# Reshaping a minibinder against a DUF1499 protein

The target was a DUF1499 domain-containing protein from a Gemmatimonadota bacterium, and the binder was a 90-residue miniprotein with four helices.

Target sequence: MTIRTALGLLAAVGAWGGVWFVAQSAPVPDGLGVVDGELAPCPGTPNCVRTEDGGHLVLRDNTEATWGRLVELVSSMPRTRIARETDRYIRAEARTAVFRFIDDLELLWLQDSGQVQVRSASRLGAGDLGVNARRLEQLRSLAREAGLTLPPD

Starting design: QEVYEFSPEEMAEMSEKFDAFVVAVAEGRGIKKAFKAWLALVEKYKPPGMSVEGALHSFGVQYTEQNPDLDEDAKHDIENNPQRFLYPFQ

Computed backbone of the complex, before any changes:
């Protein structure tokens, strides 16, 4: 197999449901999800980002419909699928284009305030050269452009 | 993080091993062996005092510059993520 054919195959794998390998498909880490009304804190490594007070997404309309549209937007992000969903919480799995590593993207709808806490984190290692921070900023931009959230000002 | 530039001869040798590694990922077999073969060259050619992670990133940037037809998501992955293999294969 040539390098060009291999790269073309890897780009198509997400459409076919993919073949996952242990290194790329590390098990879901312990401690994801919601504890005491919040997403888990980041463990101090650069490969995890979480929004904090004043930095959460703010829904333009605090409704189940707007939350649902935000969830649909997440599922439309590149190589991203919803792996777990409740009424106020999702965990999506975002895969990288060539190596197929999974990063976990979690959203928690803070329904009382109309805000959404977001966490993006890699399963392996400590460094990510800004990949998770970039994913968070991409979500902010897409949500704002779609009219689902207020500007950060 | 400074991006280092490998010589053309070093890049050619490392790229051959890197291509084999990407093929191994796509085929789902021989991944660890192919990764280690590529990594050994990166470690051999990196300047003293440069981190392995920095050398992998520097290789990735130079590789994607030499392969301009790559999809942008593929370029990003090659430049920013190969160091993640260091953890499961060490």

At the start, binder helix 1 lay against the target's hydrophobic N-terminal segment and its Phe99. Helix 4 also covered target Phe99 and Phe101, and added polar links: binder Asp77 hydrogen-bonded to target residues 96 to 99, while binder Asp73 and Arg84 formed salt bridges with target Arg79 and Asp103, respectively.

Each design below was made from the best one so far, called the template, and compared with it. All structures and outcomes were computational predictions, not measurements.

## 1. Glu79Arg and Asn81Ser

Together, Glu79Arg and Asn81Ser in helix 4 were predicted to be favorable for binding. Position 79 only grazed target Leu129 before and after, and Ser81, like the asparagine, brushed target Thr96, Phe99 and Phe101. Small shifts elsewhere, including binder Val25 reaching target Phe99, may have improved the fit, but neither replacement could be credited alone. Both entered the template.

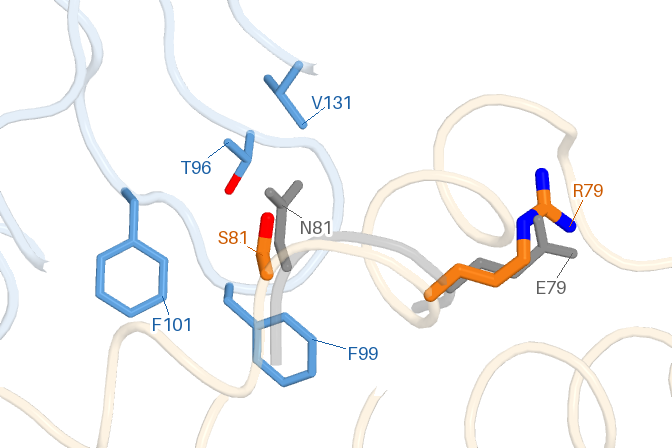
Asn81Ser and Glu79Arg, with old side chains in gray, new ones in orange, and target Thr96, Phe99, Phe101 and Val131 in blue. Here and below, any dashes link polar atoms that lie close in one sampled model; the text goes by what most predictions agree on, which may be fewer bonds.

## 2. Asp69Glu

The Asp69Glu variant was expected to bind about as well as the template. The loop aspartate had no lasting contact, and the longer glutamate only just reached target Arg4, apparently too little for the opposite charges to matter. Asp69 stayed.

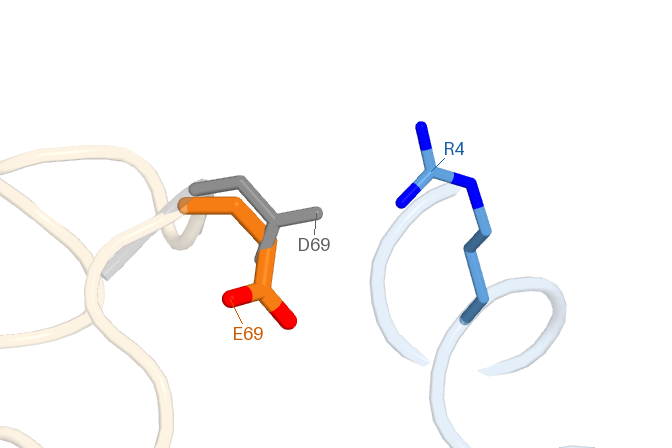
Asp69Glu beside target Arg4.

## 3. Phe89Val

The Phe89Val variant showed essentially unchanged predicted binding. At the end of helix 4, the ring had rested on target Gln24, Ala26 and Leu124, whereas valine merely skimmed that leucine. This suggested that the ring's packing contributed little. The template kept Phe89.

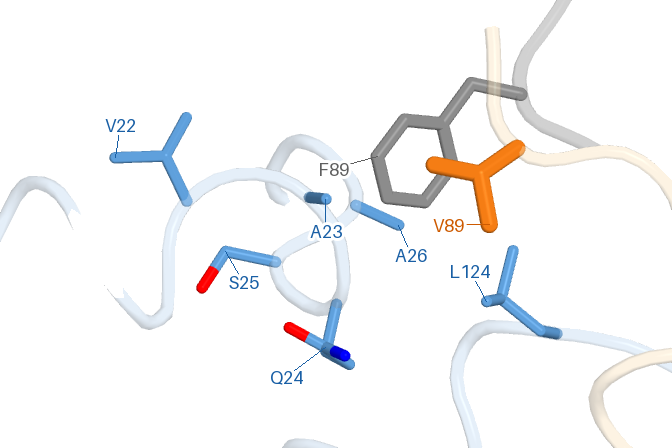
Phe89Val with target residues 22 to 26 and Leu124.

## 4. Pro82Ile and Phe89Leu

After Pro82Ile and Phe89Leu, both in helix 4, the modelled interface was less stable. Isoleucine lay against target Phe99 as proline had, while Leu89 lost the ring's contacts with target Gln24, Ala26 and Leu124. The tolerance of valine at 89 cast some suspicion on Pro82Ile, though the pair left the cause open. Neither was kept.

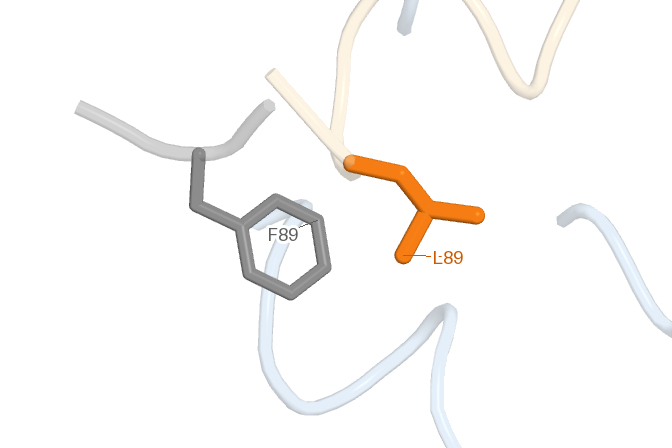
Phe89Leu, with the old binder laid onto the new pose and no target residue close enough to draw.

## 5. Gln83Ile

Gln83Ile had no clear effect on predicted binding. This helix 4 glutamine had hydrogen-bonded to the backbone of target Gly127, while isoleucine packed along target Gly127, Asp128 and Leu129. The new packing may have offset the lost bond. Gln83 remained.

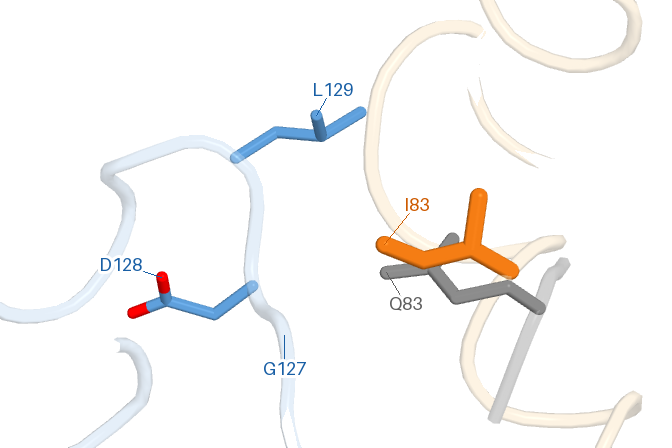
Gln83Ile with target Gly127, Asp128 and Leu129.

## 6. Pro88Ile

The Pro88Ile variant was predicted to bind the target better. In the template, this proline late in helix 4 had no persistent contact, but isoleucine reached target Phe101 and Leu124. A branched hydrophobic side chain plausibly covered that greasy patch better, and removing proline may also have suited the helix. Ile88 joined the template.

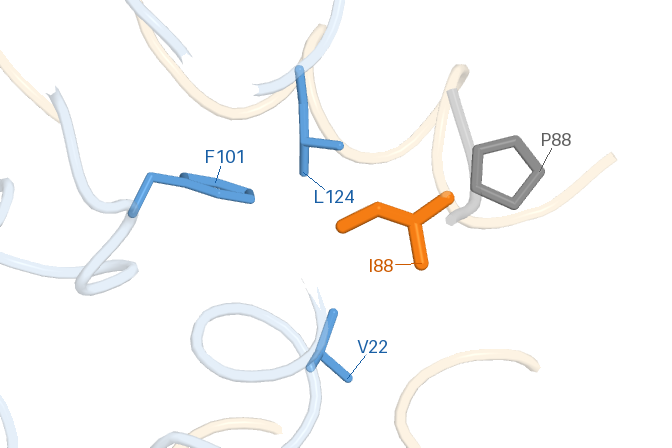
Pro88Ile with target Val22, Phe101 and Leu124.

## 7. Met14Ile

The Met14Ile variant showed about the same computed binding. Neither side chain at this helix 1 position engaged the target steadily, so the hydrophobic swap probably went unfelt at the interface. It was not carried forward.

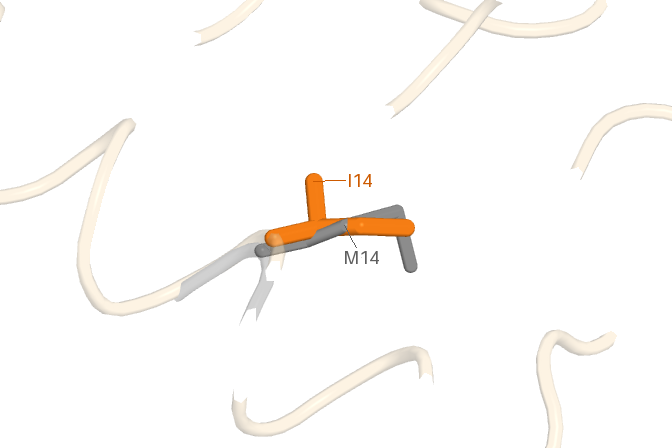
Met14Ile, with no target residue near enough to draw.

## 8. Val22Pro and Phe89Leu

With Val22Pro and Phe89Leu, the predicted interface was far less stable. Binder Val22 in helix 1 had touched target Ile3, Leu7 and Phe99, whereas proline met target Ile3, Ala6 and Leu10. Position 89 had no firm contact either way. Proline lacks the backbone NH that helices use for hydrogen bonding, making a distorted helix 1 a likely but unisolated cause. Both replacements were dropped.

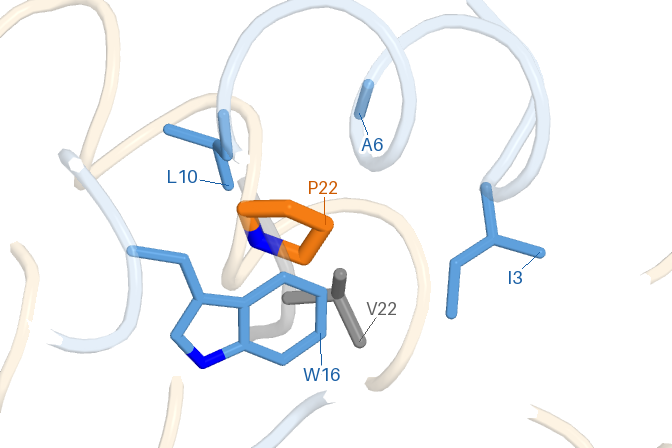
Val22Pro with target Ile3, Ala6, Leu10 and Trp16, the old binder laid onto the new pose.

## 9. Phe85Leu

Phe85Leu was roughly neutral for predicted binding. Leucine gave up target Val22 but still packed against target Phe99 and Phe101, so a smaller hydrophobic residue seemed sufficient at this helix 4 position. The template retained Phe85.

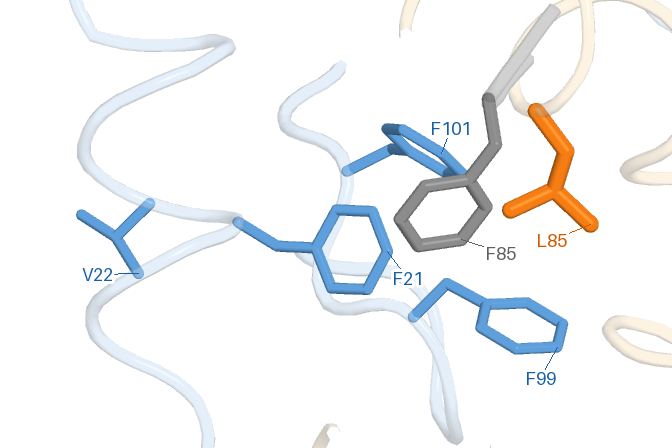
Phe85Leu with target Phe21, Val22, Phe99 and Phe101.

## 10. Glu27Asp and Pro82Val

The variant with Glu27Asp and Pro82Val was expected to bind worse. The shorter Asp27 in helix 1 nearly lost touch with target Met1. Val82 still met target Phe99, but binder Phe18, Phe21 and Val22 all lost their packing on that ring. This loosening could explain the decline, whichever replacement caused it. Neither was adopted.

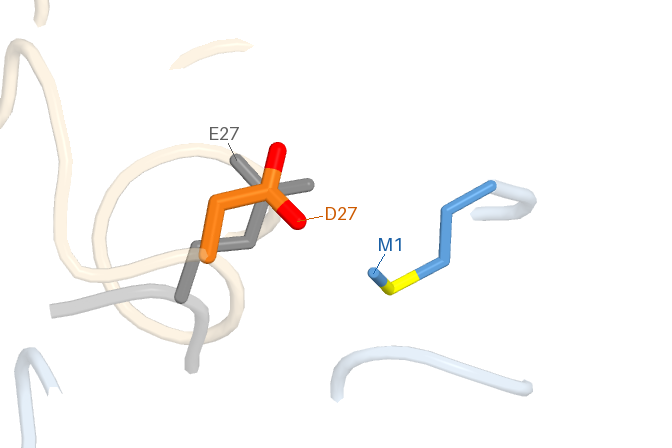
Glu27Asp beside target Met1.

## 11. Glu27Asp and Arg84Ser

The variant with Glu27Asp and Arg84Ser showed greatly reduced predicted binding. Asp27 no longer held target Met1. In helix 4, Ser84 still touched target Phe101 but lost arginine's salt bridge to target Asp103 and hydrogen bond to target Ser122. Glu27Asp had also appeared in the milder decline of design 10, which pointed to the short, uncharged serine as the probable larger cost. The template was unchanged.

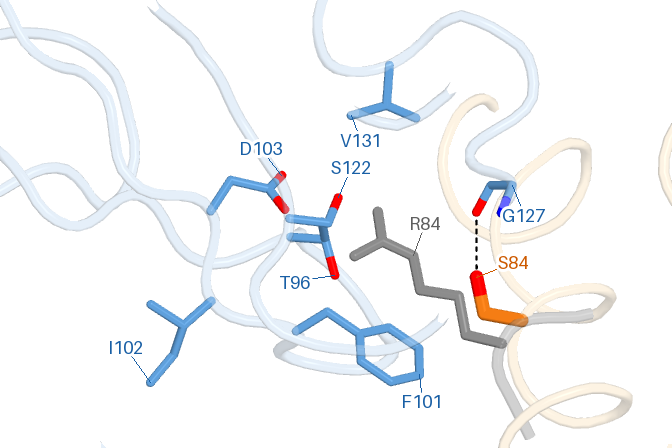
Arg84Ser with target residues including Phe101, Asp103 and Ser122.

## 12. Val23Tyr and Asp77His

After Val23Tyr and Asp77His, the interface was computed to be much less stable. Binder Val23 in helix 1 had rested on target Met1, and Asp77 in helix 4 had hydrogen-bonded to target Thr96 and the backbone of target Ala97, Val98 and Phe99. The variant could not be placed reliably on the target, leaving no new contacts to interpret. It was set aside.

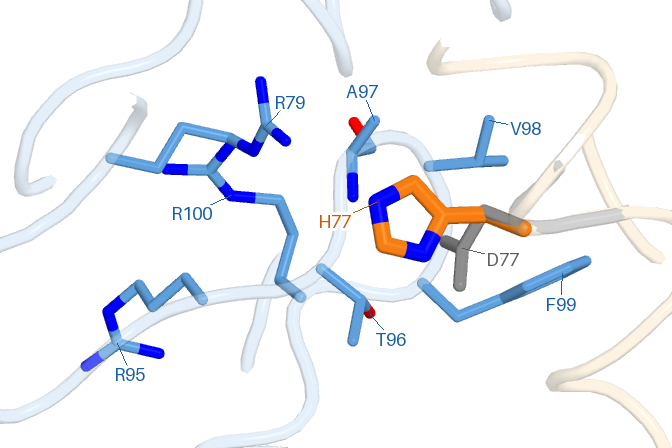
Asp77His with target Arg79 and residues 95 to 100, the variant laid onto the earlier design's pose.

## 13. Asp77Ile

Asp77Ile was predicted to be strongly unfavorable for binding. Again no trustworthy pose emerged, this time after a single replacement. An isoleucine side chain cannot accept hydrogen bonds, so it presumably left target Thr96 and the adjoining loop backbone without their partner. Asp77 stayed.

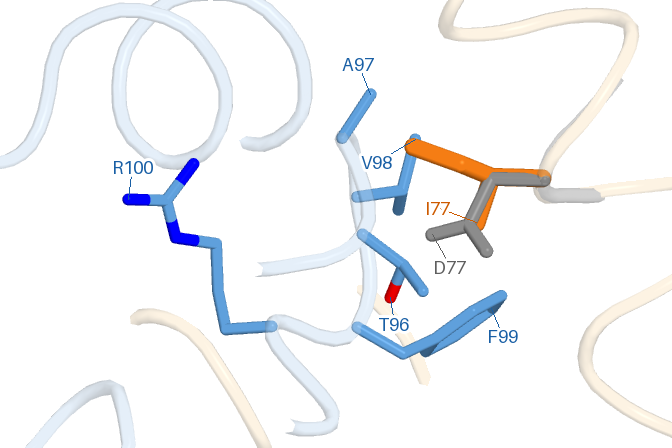
Asp77Ile with target residues 96 to 100, the variant laid onto the earlier design's pose.

## 14. Trp38Phe

The Trp38Phe variant was predicted to bind about equally well. Neither aromatic residue in helix 2 made a sustained contact with the target, consistent with ring size mattering little here. Trp38 was retained.

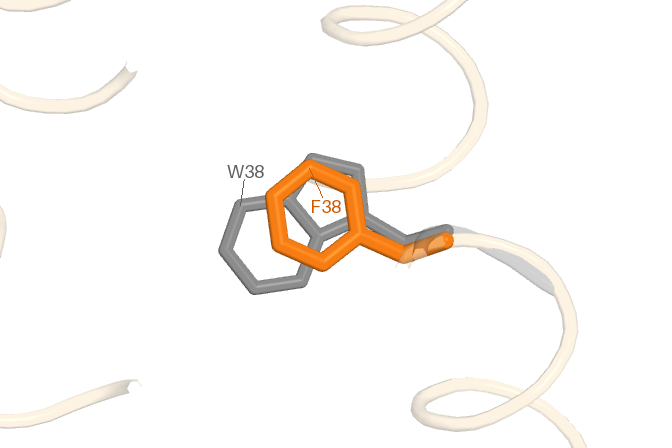
Trp38Phe, with no target residue within drawing distance.

## 15. His76Tyr

The His76Tyr variant showed improved predicted binding. This helix 4 histidine had packed against target Val131 and Arg134 and hydrogen-bonded to the arginine. Tyrosine kept the packing without the bond, so its larger ring may simply have covered the site better. Elsewhere, binder Leu70 gained contact with target Leu7, and binder Asp77 with target Ala97. Tyr76 entered the template.

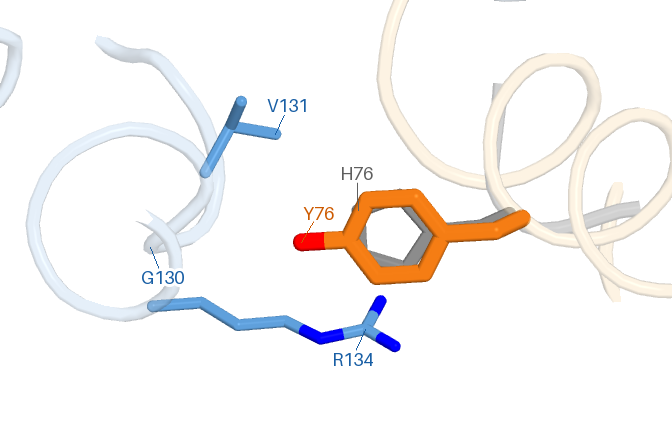
His76Tyr with target Gly130, Val131 and Arg134.

## 16. Ser81Gly

Ser81Gly left the modelled interface less stable. By now serine was packing against target Phe101, whereas glycine only brushed that ring and target Phe99. The lost packing and glycine's tendency to loosen helices could both have contributed. Ser81 remained.

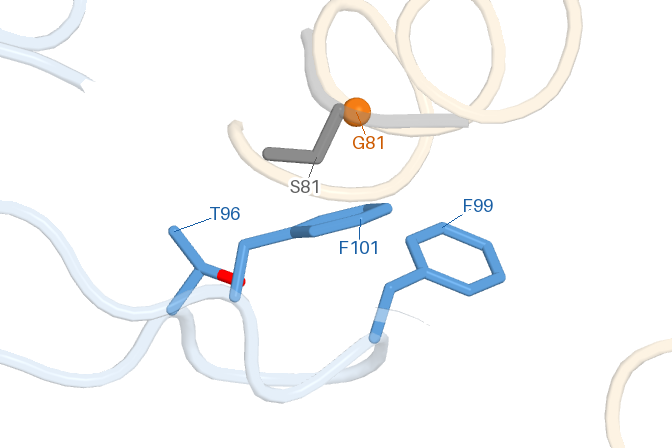
Ser81Gly with target Thr96, Phe99 and Phe101.

## 17. Asp77Glu

Asp77Glu was highly unfavorable for predicted binding. Glutamate kept the hydrogen bonds to target Thr96 and the backbone of target residues 97 to 99, so local contacts did not explain the large drop. Its extra methylene may have displaced the binder, as binder Asp19 lost target Ile3, and binder Val22 lost target Leu7 and Phe99. The replacement was discarded.

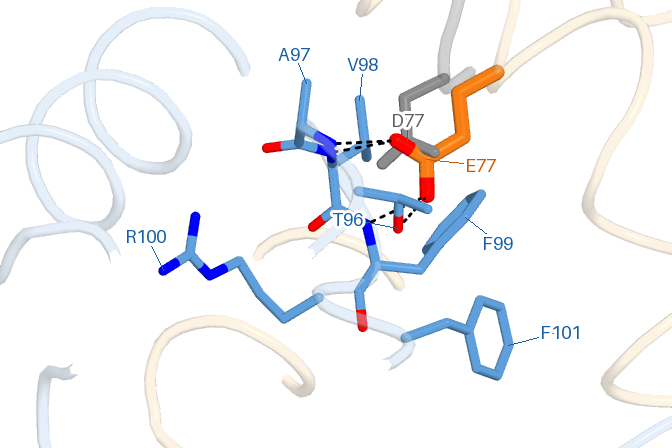
Asp77Glu with target residues 96 to 101.

## The resulting design

Design 15 was the best overall. It carried Glu79Arg, Asn81Ser, Pro88Ile and His76Tyr, all in helix 4, and was predicted to bind far better than the starting design, with a confidently modelled interface.

Final sequence: QEVYEFSPEEMAEMSEKFDAFVVAVAEGRGIKKAFKAWLALVEKYKPPGMSVEGALHSFGVQYTEQNPDLDEDAKYDIRNSPQRFLYIFQ

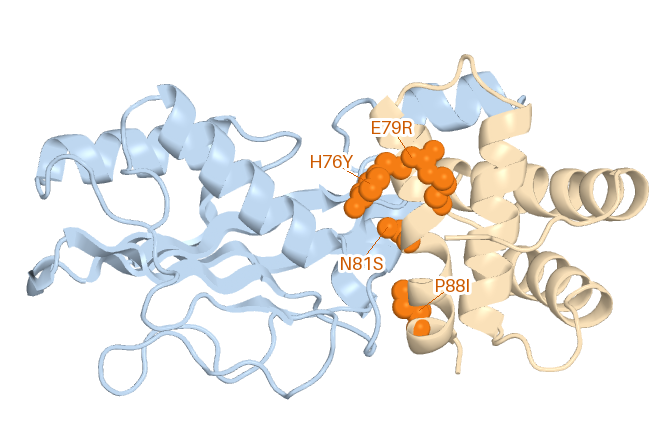
The whole final complex, with the target in pale blue, the binder in pale orange and side chains that differ from the start as orange spheres.

## What this target wants from a binder

The predictions favored two polar anchors in binder helix 4. The clearest was aspartate at 77, facing target residues 96 to 99, where even glutamate was a poor substitute. The other was arginine at 84, reaching target Asp103 and Ser122, although that evidence came from a paired replacement.

Around these anchors, they favored hydrophobic cover: binder Phe18, Phe21, Val22 and Pro82 on target Phe99, phenylalanine or leucine at 85, and isoleucine at 88 against target Phe101 and Leu124. Tyrosine was preferred to histidine at 76, beside target Val131 and Arg134, and serine to glycine at 81. Binder positions 14, 38, 69, 83 and 89 each tolerated the one replacement tried there alone.

The predictions argued against replacing Asp77 or putting glycine at 81. Less directly, because these changes came in pairs, they also discouraged shortening Arg84, exchanging Pro82 for a branched residue, and introducing proline at 22 in helix 1.